# Side-chain changes in a nanobody against a DUF952 protein

The starting design was a 125-residue nanobody modelled against a DUF952 domain-containing protein from Bacteroidota. It sat on the target mainly through its CDR3 loop, with CDR1 and CDR2 alongside.

Target sequence: MIYHLISEAAWNKQIHERVLKVPSLEVEGFIHCCTQQQIEGVLSRYFKGQTDLLVLAIDEHKLEAELRLEKSTNDELFPHVYGAINKGAILSVNRVGKQN

Starting binder: QVQLVESGGGSVQAGGSLRLSCAASGSTSSISVFGWFRQAPGKEREGVAALGVKRGSAYYADSVKGRFTVSLDNAKNTVYLQMNSLKPEDTALYYCAALRSGWFYYGNPNSFDYWGQGTQVTVSA

A model of the two together, with the target as the first chain:
């Protein structure tokens, strides 16, 4: 299980699309994801004080795009999805609680 | 350590053009993404454009798409923002930013490791 963090607004723009695309896919060629153990670190570092965030739970076995574990923040390995995320791989969409 | 210095700001009439420059120095070979942000008085800093160094691919805010172009001269380590068809609402302090590694989330200042001091752009009606 891997996870992606996205604003509710960005998710709702794509609610009817077959795949999820985010700007990093165009700019870097991949979508940033994290493991369950990495979620709190990502929230505190990149999304502190942000409301209306969604956590997408993704079954990596259902992904159509290539998944790579690559070094990123603090030389830690993060899952990167090299392509758009097919909606069929997204098992749940949950609102993140307040980050205070 | 990376240092970023913006230039090319100024005053222009609506419909005019400006080109911003961002000279990068120091340990620039590790930079993965350059970004342009802007901040109008009383507003939060917002993403304008981002450029992936490896891919040469760019992403733009909807409000500037088709009017602004970001580019990189690798030989000079200089990022440009060409701003055409300028509008009064483009008036802001423009910042260059650079990311070495980490979660690139478009429009999020917290993704970026290095920042310039900014250059003012003022567009008169």

Residues are numbered sequentially along each chain, not by an antibody scheme. In CDR3, the binder's Trp103 lay against target His32, Cys33, Cys34, Val42 and Tyr46, while its Phe104 met the helical stretch carrying target Ser24, Val27 and Glu28. CDR1 and CDR2 approached that same stretch.

All structures and binding effects described here were computed, not measured. Each mutant was made from the running best, initially the starting design, and every change was in the binder.

## Gly102 to Leu and Phe104 to Tyr

In CDR3, the backbone of Gly102 hydrogen-bonded to target Ser72. Phe104 rested against target Ser24, Val27 and Glu28, with a backbone hydrogen bond to His32. The double mutant's predicted interaction lost a great deal of strength against the running best, and no reliable pose emerged. Leucine may have crowded the loop, or the tyrosine hydroxyl may have fitted poorly, but the two effects could not be separated.

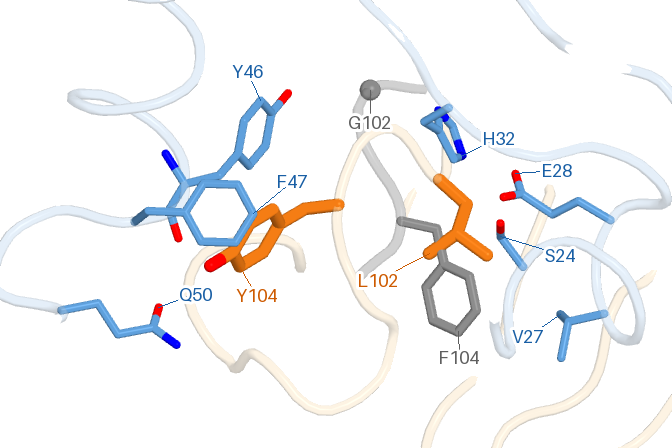
Gly102 to Leu and Phe104 to Tyr overlaid on the earlier pose near target Ser24, Val27, Glu28 and His32, with old side chains gray, new ones orange and target residues blue. Here and below, any dashes link polar atoms that lie close in one sampled model; a bond that most other predictions lack is treated as absent in the text.

## Arg100 to Leu

Arg100, in CDR3, had no lasting contact with the target. Predicted binding improved after the change, and this mutant became the running best. Leu100 made no lasting contact either, although binder Asn110 gained a hydrogen bond to the backbone of target Tyr46. The benefit was presumably indirect, perhaps through the shape of the loop.

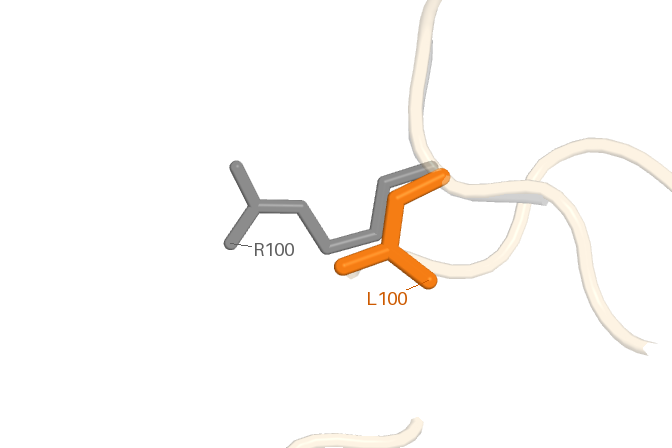
Arg100 to Leu, with no target residue near enough to be drawn.

## Lys54 to Arg and Asn110 to Leu

Lys54, in CDR2, did not consistently reach the target. Asn110, in CDR3, lay against target Tyr46 and hydrogen-bonded to its backbone. The pair was predicted to make a tighter binder, and both changes were carried forward. Arg54 formed a hydrogen bond to the backbone of target Glu28, while Leu110 kept only the packing against Tyr46. Arginine offers more hydrogen-bond donors and leucine suits an aromatic neighbour, so either could have helped.

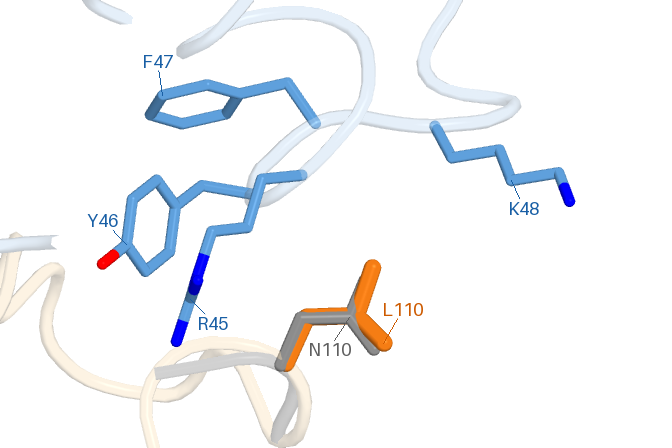
Asn110 to Leu beside target Arg45, Tyr46, Phe47 and Lys48.

## Tyr59 to Leu

Tyr59, in CDR2, leaned on target Pro23. The model suggested that leucine left affinity far lower than before. Yet Leu59 touched target Pro23, Glu26 and Val27, binder Ser57 gained contact and a backbone hydrogen bond at Glu26, and binder Phe104 reached Pro23. Binder Tyr105 lost its hydrogen bond to the backbone of target Ser7. Aromatic rings stack well against proline, and the extra contacts may have been poor substitutes.

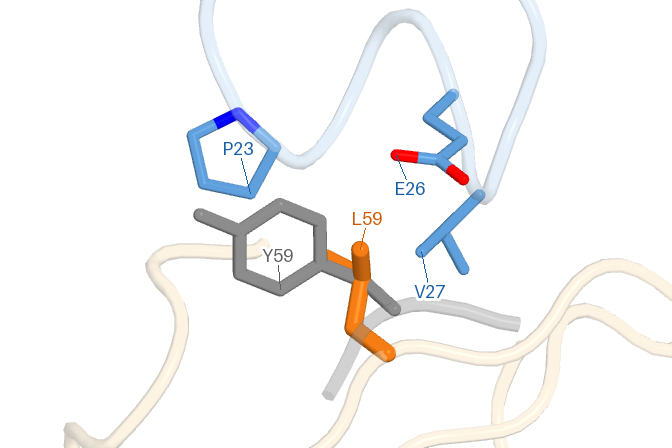
Tyr59 to Leu near target Pro23, Glu26 and Val27.

## Ser101 to Gly

Ser101, in CDR3, sat against target Ser72. Removing its side chain left predicted binding essentially unchanged, and serine stayed. Gly101 only grazed target Ser72 and Thr73, and binder Gly102 lost its hydrogen bond to Ser72. Neither that bond nor the serine side chain seemed to contribute much.

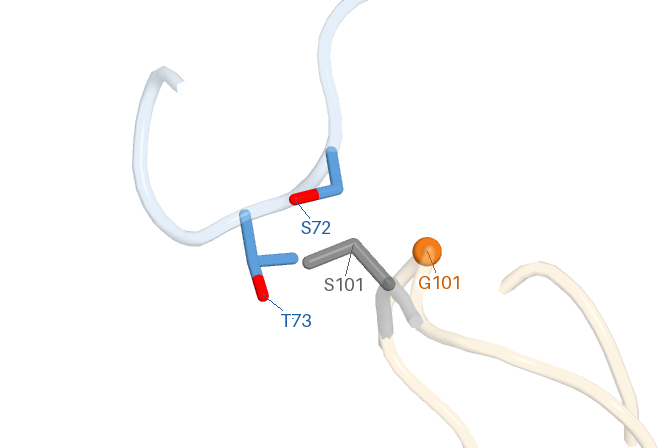
Ser101 to Gly near target Ser72 and Thr73.

## Tyr105 to Val

Tyr105, in CDR3, contacted target Phe47 and hydrogen-bonded to both the backbone and side chain of target Ser7. Judged against the running best, valine conferred no clear change in predicted binding, and tyrosine was retained. Val105 kept the Phe47 contact without either hydrogen bond, suggesting that nonpolar contact was enough here.

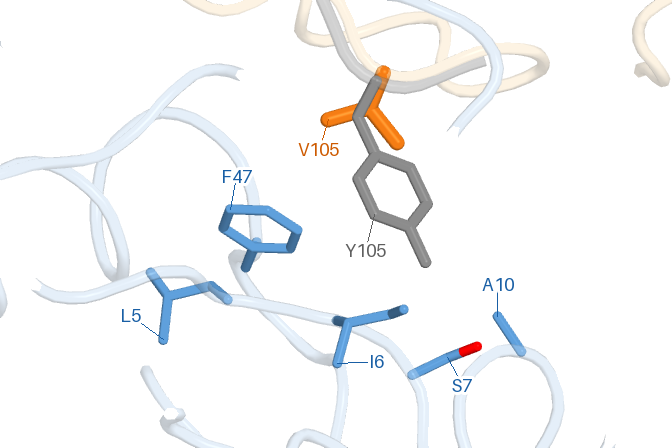
Tyr105 to Val near target Leu5, Ile6, Ser7, Ala10 and Phe47.

## Tyr106 to Phe

Tyr106, in CDR3, rested on target Pro23. The mutant's computed interaction gained strength over the running best, which it replaced. Phe106 made the same contact, so the contacts alone did not explain the gain. Possibly the hydroxyl had been shielded from water without finding a partner.

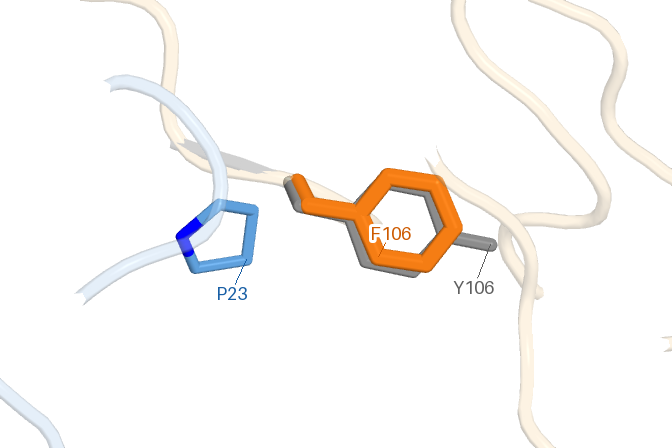
Tyr106 to Phe beside target Pro23.

## Leu99 to Asn

Leu99, at the base of CDR3, made no persistent target contact. Modelled binding deteriorated with asparagine, which made none either. The hydrogen bond to target Ser72 moved from binder Gly102 to Ser101, while binder Tyr105 gained one to target Ser7 and binder Leu110 reached target Lys48. These shifts suggested that leucine supported the loop from within.

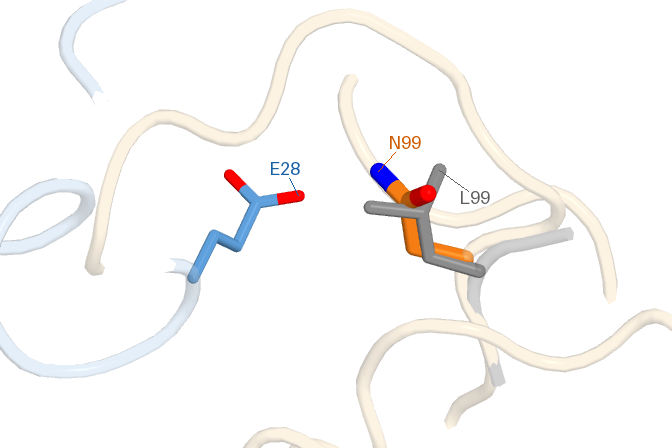
Leu99 to Asn, with target Glu28 nearby.

## Tyr59 to Arg

The ring of Tyr59 still lay on target Pro23. Arginine was predicted to make the nanobody a far looser binder than the running best. Arg59 touched Pro23 and formed a salt bridge with target Glu26, while binder Tyr105 again lost its bond to the Ser7 backbone. Valine at 105 had shed that bond harmlessly, so the missing ring at 59 was the likelier cause for both leucine and arginine.

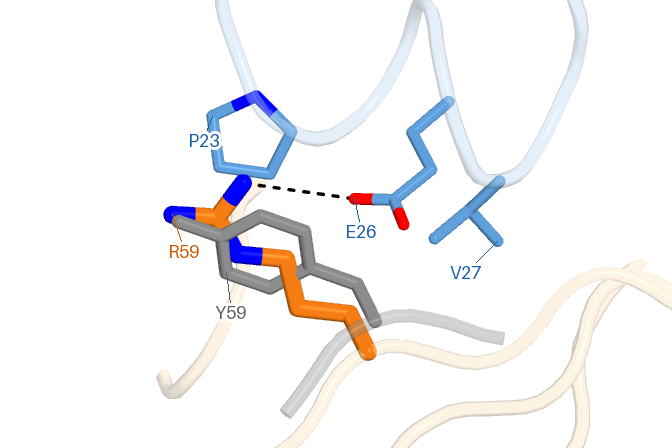
Tyr59 to Arg near target Pro23, Glu26 and Val27.

## Ser101 to Gly, with Phe106 in place

Ser101 now only brushed target Tyr46, Ser72 and Thr73. The model suggested that glycine left affinity about where it was, and the change was not adopted. The backbone of Gly101 took over the hydrogen bond to target Ser72 from Gly102, and binder Tyr105 gained one to target Ser7. Again the serine side chain appeared dispensable.

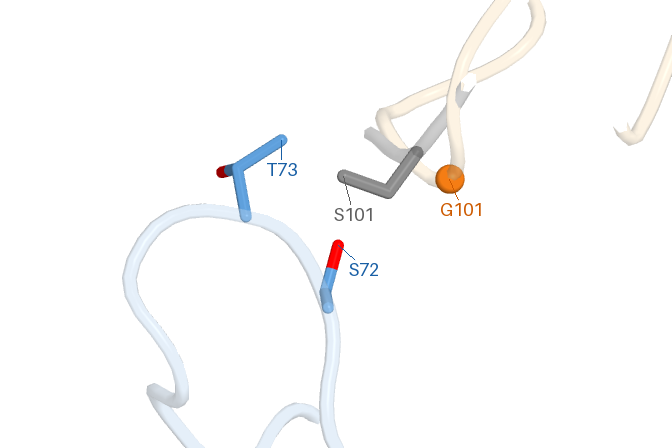
Ser101 to Gly beside target Ser72 and Thr73.

## Phe104 to Leu

Phe104 covered target Ser24, Val27 and Glu28, and its backbone bonded to target His32. Leucine weakened predicted binding. Leu104 kept all of these partners, so the difference probably lay in the fit, with a broad, flat ring filling the site better than a smaller branched chain.

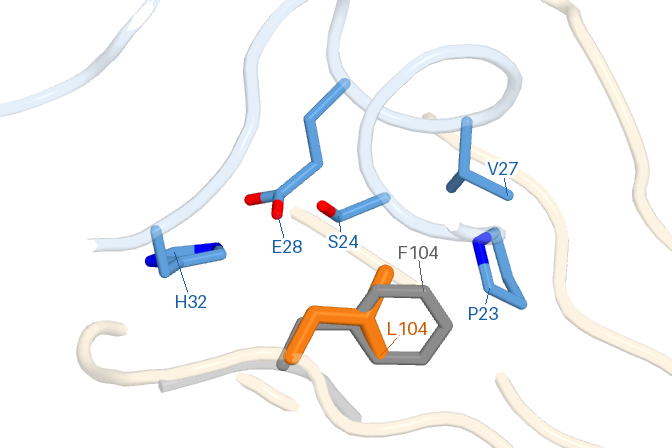
Phe104 to Leu among target Pro23, Ser24, Val27, Glu28 and His32.

## Asn108 to Tyr

Asn108, in CDR3, hydrogen-bonded to the backbone of target Tyr46. Judged against the running best, tyrosine conferred greatly diminished predicted binding. Tyr108 bonded to the backbones of target Tyr46 and Lys48 and lay against Tyr46, Phe47 and Gln50. However, binder Trp103 lost its backbone hydrogen bond to Tyr46, and binder Leu110 lost its contact there. The large ring apparently made its contacts at its neighbours' expense.

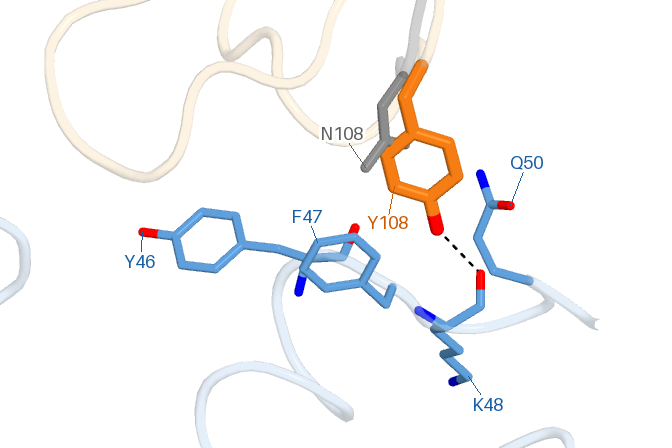
Asn108 to Tyr near target Tyr46, Phe47, Lys48 and Gln50.

## Leu110 to Asn

Leu110 lay against target Tyr46, and this change restored the starting residue. The mutant's predicted interaction lost strength against the running best. Asn110 touched Tyr46 and regained the hydrogen bond to its backbone, and binder Asp62 formed a salt bridge with target Lys13, but binder Trp103 lost contact with target Phe47. This reversal isolated a benefit from leucine, probably better nonpolar packing, while the separate value of Arg54 remained unknown.

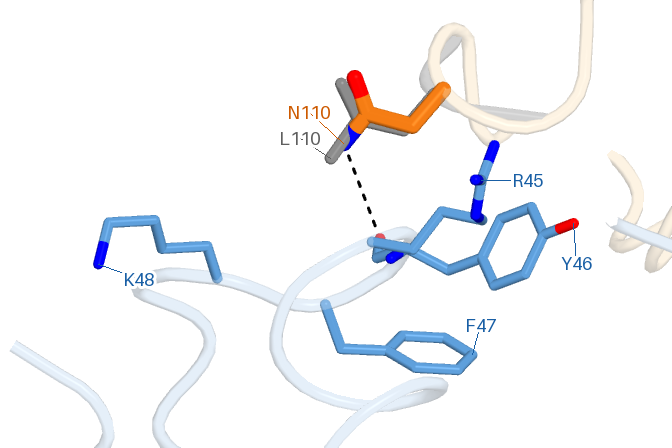
Leu110 to Asn beside target Arg45, Tyr46, Phe47 and Lys48.

## Gly52 to Lys

Gly52, in CDR2, made only glancing contact with target Val27. Computed binding deteriorated sharply with lysine, and the mutant could not be placed on the target with confidence. There was probably no room for a long, charged side chain.

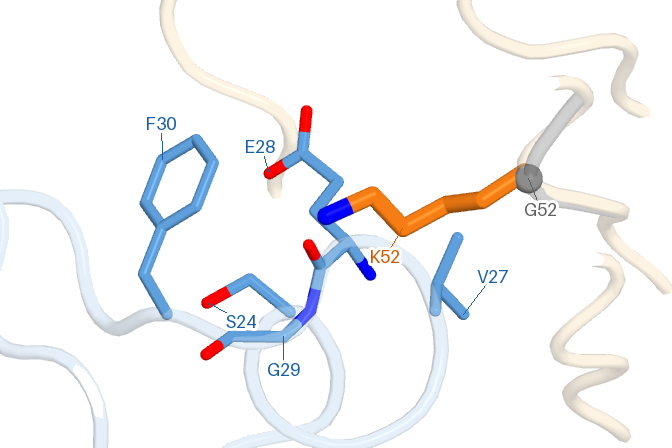
Gly52 to Lys overlaid on the earlier pose near target Ser24, Val27, Glu28, Gly29 and Phe30.

## Ser101 to Thr

Ser101 skimmed target Tyr46, Ser72 and Thr73. Threonine was predicted to make the binder neither tighter nor looser, so serine remained. Thr101 made the same faint contacts. Together with the glycine mutants, this suggested a position indifferent to the choice among small residues.

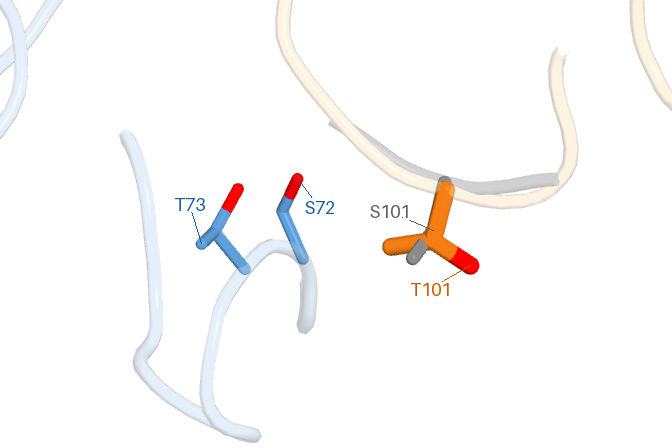
Ser101 to Thr near target Ser72 and Thr73.

## Val33 to Ile and Leu99 to Asn

Val33, in CDR1, sat against target Val27 and Glu28, while Leu99 had no regular target partner. The model suggested that the pair left affinity far lower than before. Ile33 kept valine's partners and Asn99 found none. Binder Gly102 lost its bond to target Ser72, and binder Tyr105 gained one to target Ser7. Asn99 alone had cost less, so isoleucine may have added crowding, though it was never tested by itself.

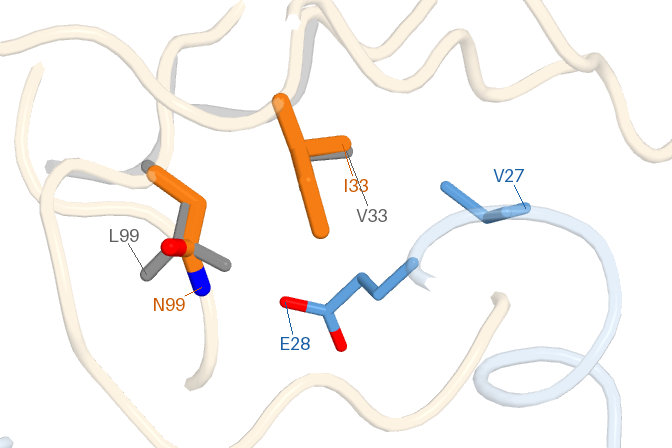
Val33 to Ile and Leu99 to Asn near target Val27 and Glu28.

## Arg55 to Pro

Arg55, in CDR2, hydrogen-bonded to the backbone of target Glu26 and lay along Glu28 and Gly29. Proline weakened modelled binding. Pro55 retained only the Glu28 contact, and binder Arg54 lost its bond to that residue's backbone. Proline cannot donate a hydrogen bond, and its rigid ring may also have reshaped the loop.

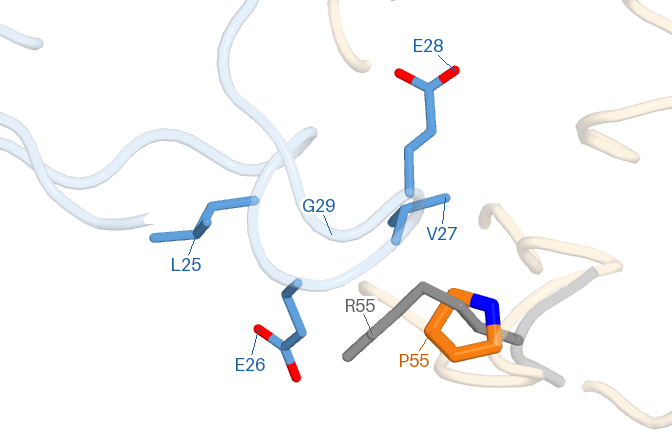
Arg55 to Pro beside target Leu25 through Gly29.

## Gly102 to Asp

Gly102 bonded through its backbone to target Ser72. Relative to the running best, aspartate conferred much poorer predicted binding. Asp102 bonded instead to the backbone of target Thr73, and binder Trp103 lost its backbone hydrogen bond to target Tyr46. As may have happened with leucine, a side chain here probably disturbed a turn that needed glycine's small size or flexibility.

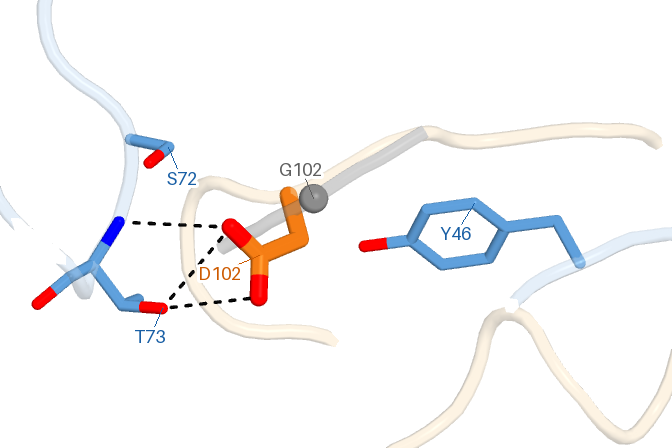
Gly102 to Asp near target Tyr46, Ser72 and Thr73.

## Phe104 to Gly

Phe104 held its place against target Ser24, Val27 and Glu28, with its backbone bond to His32. The glycine mutant's predicted interaction was far weaker than that of the running best, and no dependable pose was found. Leucine had preserved the contacts at a smaller cost, so this side chain appeared to be an anchor.

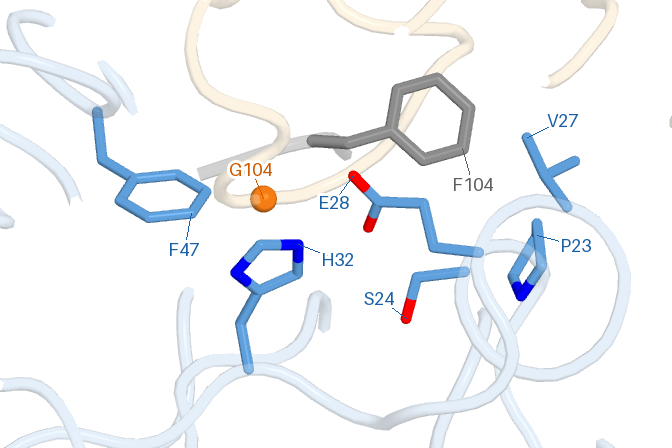
Phe104 to Gly overlaid on the earlier pose near target Pro23, Ser24, Val27, Glu28, His32 and Phe47.

## The final design and what the target favored

The best design overall carried Lys54 to Arg, Arg100 to Leu, Tyr106 to Phe and Asn110 to Leu. It was predicted to bind far better than the start, with a confidently modelled interface.

Final binder: QVQLVESGGGSVQAGGSLRLSCAASGSTSSISVFGWFRQAPGKEREGVAALGVRRGSAYYADSVKGRFTVSLDNAKNTVYLQMNSLKPEDTALYYCAALLSGWFYFGNPLSFDYWGQGTQVTVSA

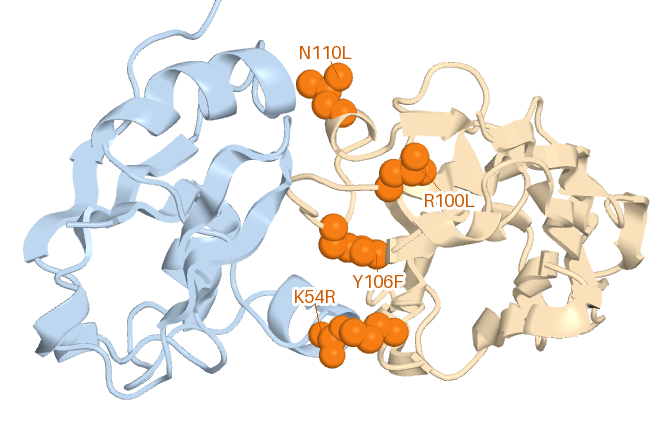
The final complex, with the target pale blue, the binder pale orange and the side chains that differ from the start as orange spheres.

The predictions favored an aromatic core. Binder Trp103, never varied, contacted target His32, Cys33, Cys34, Val42, Tyr46 and Phe47. The patch at target Ser24, Val27 and Glu28 preferred phenylalanine at binder position 104, and target Pro23 was best served by Tyr59 and Phe106.

Around that core, the predictions favored binder Leu110 and the compact Asn108 at target Tyr46, and Arg55 bonding to the backbone of target Glu26, with Arg54 a plausible helper. Leucine was preferred at binder positions 99 and 100, despite making no lasting target contact. Position 101 tolerated glycine or threonine, and position 105 tolerated valine.

The changes to avoid were long or charged side chains in place of binder Gly52 or Gly102, loss of the ring at 59 or 104, proline at 55, asparagine at 99 and a bulky ring at 108. New hydrogen bonds and salt bridges did not rescue predicted binding when they came at the expense of the existing fit.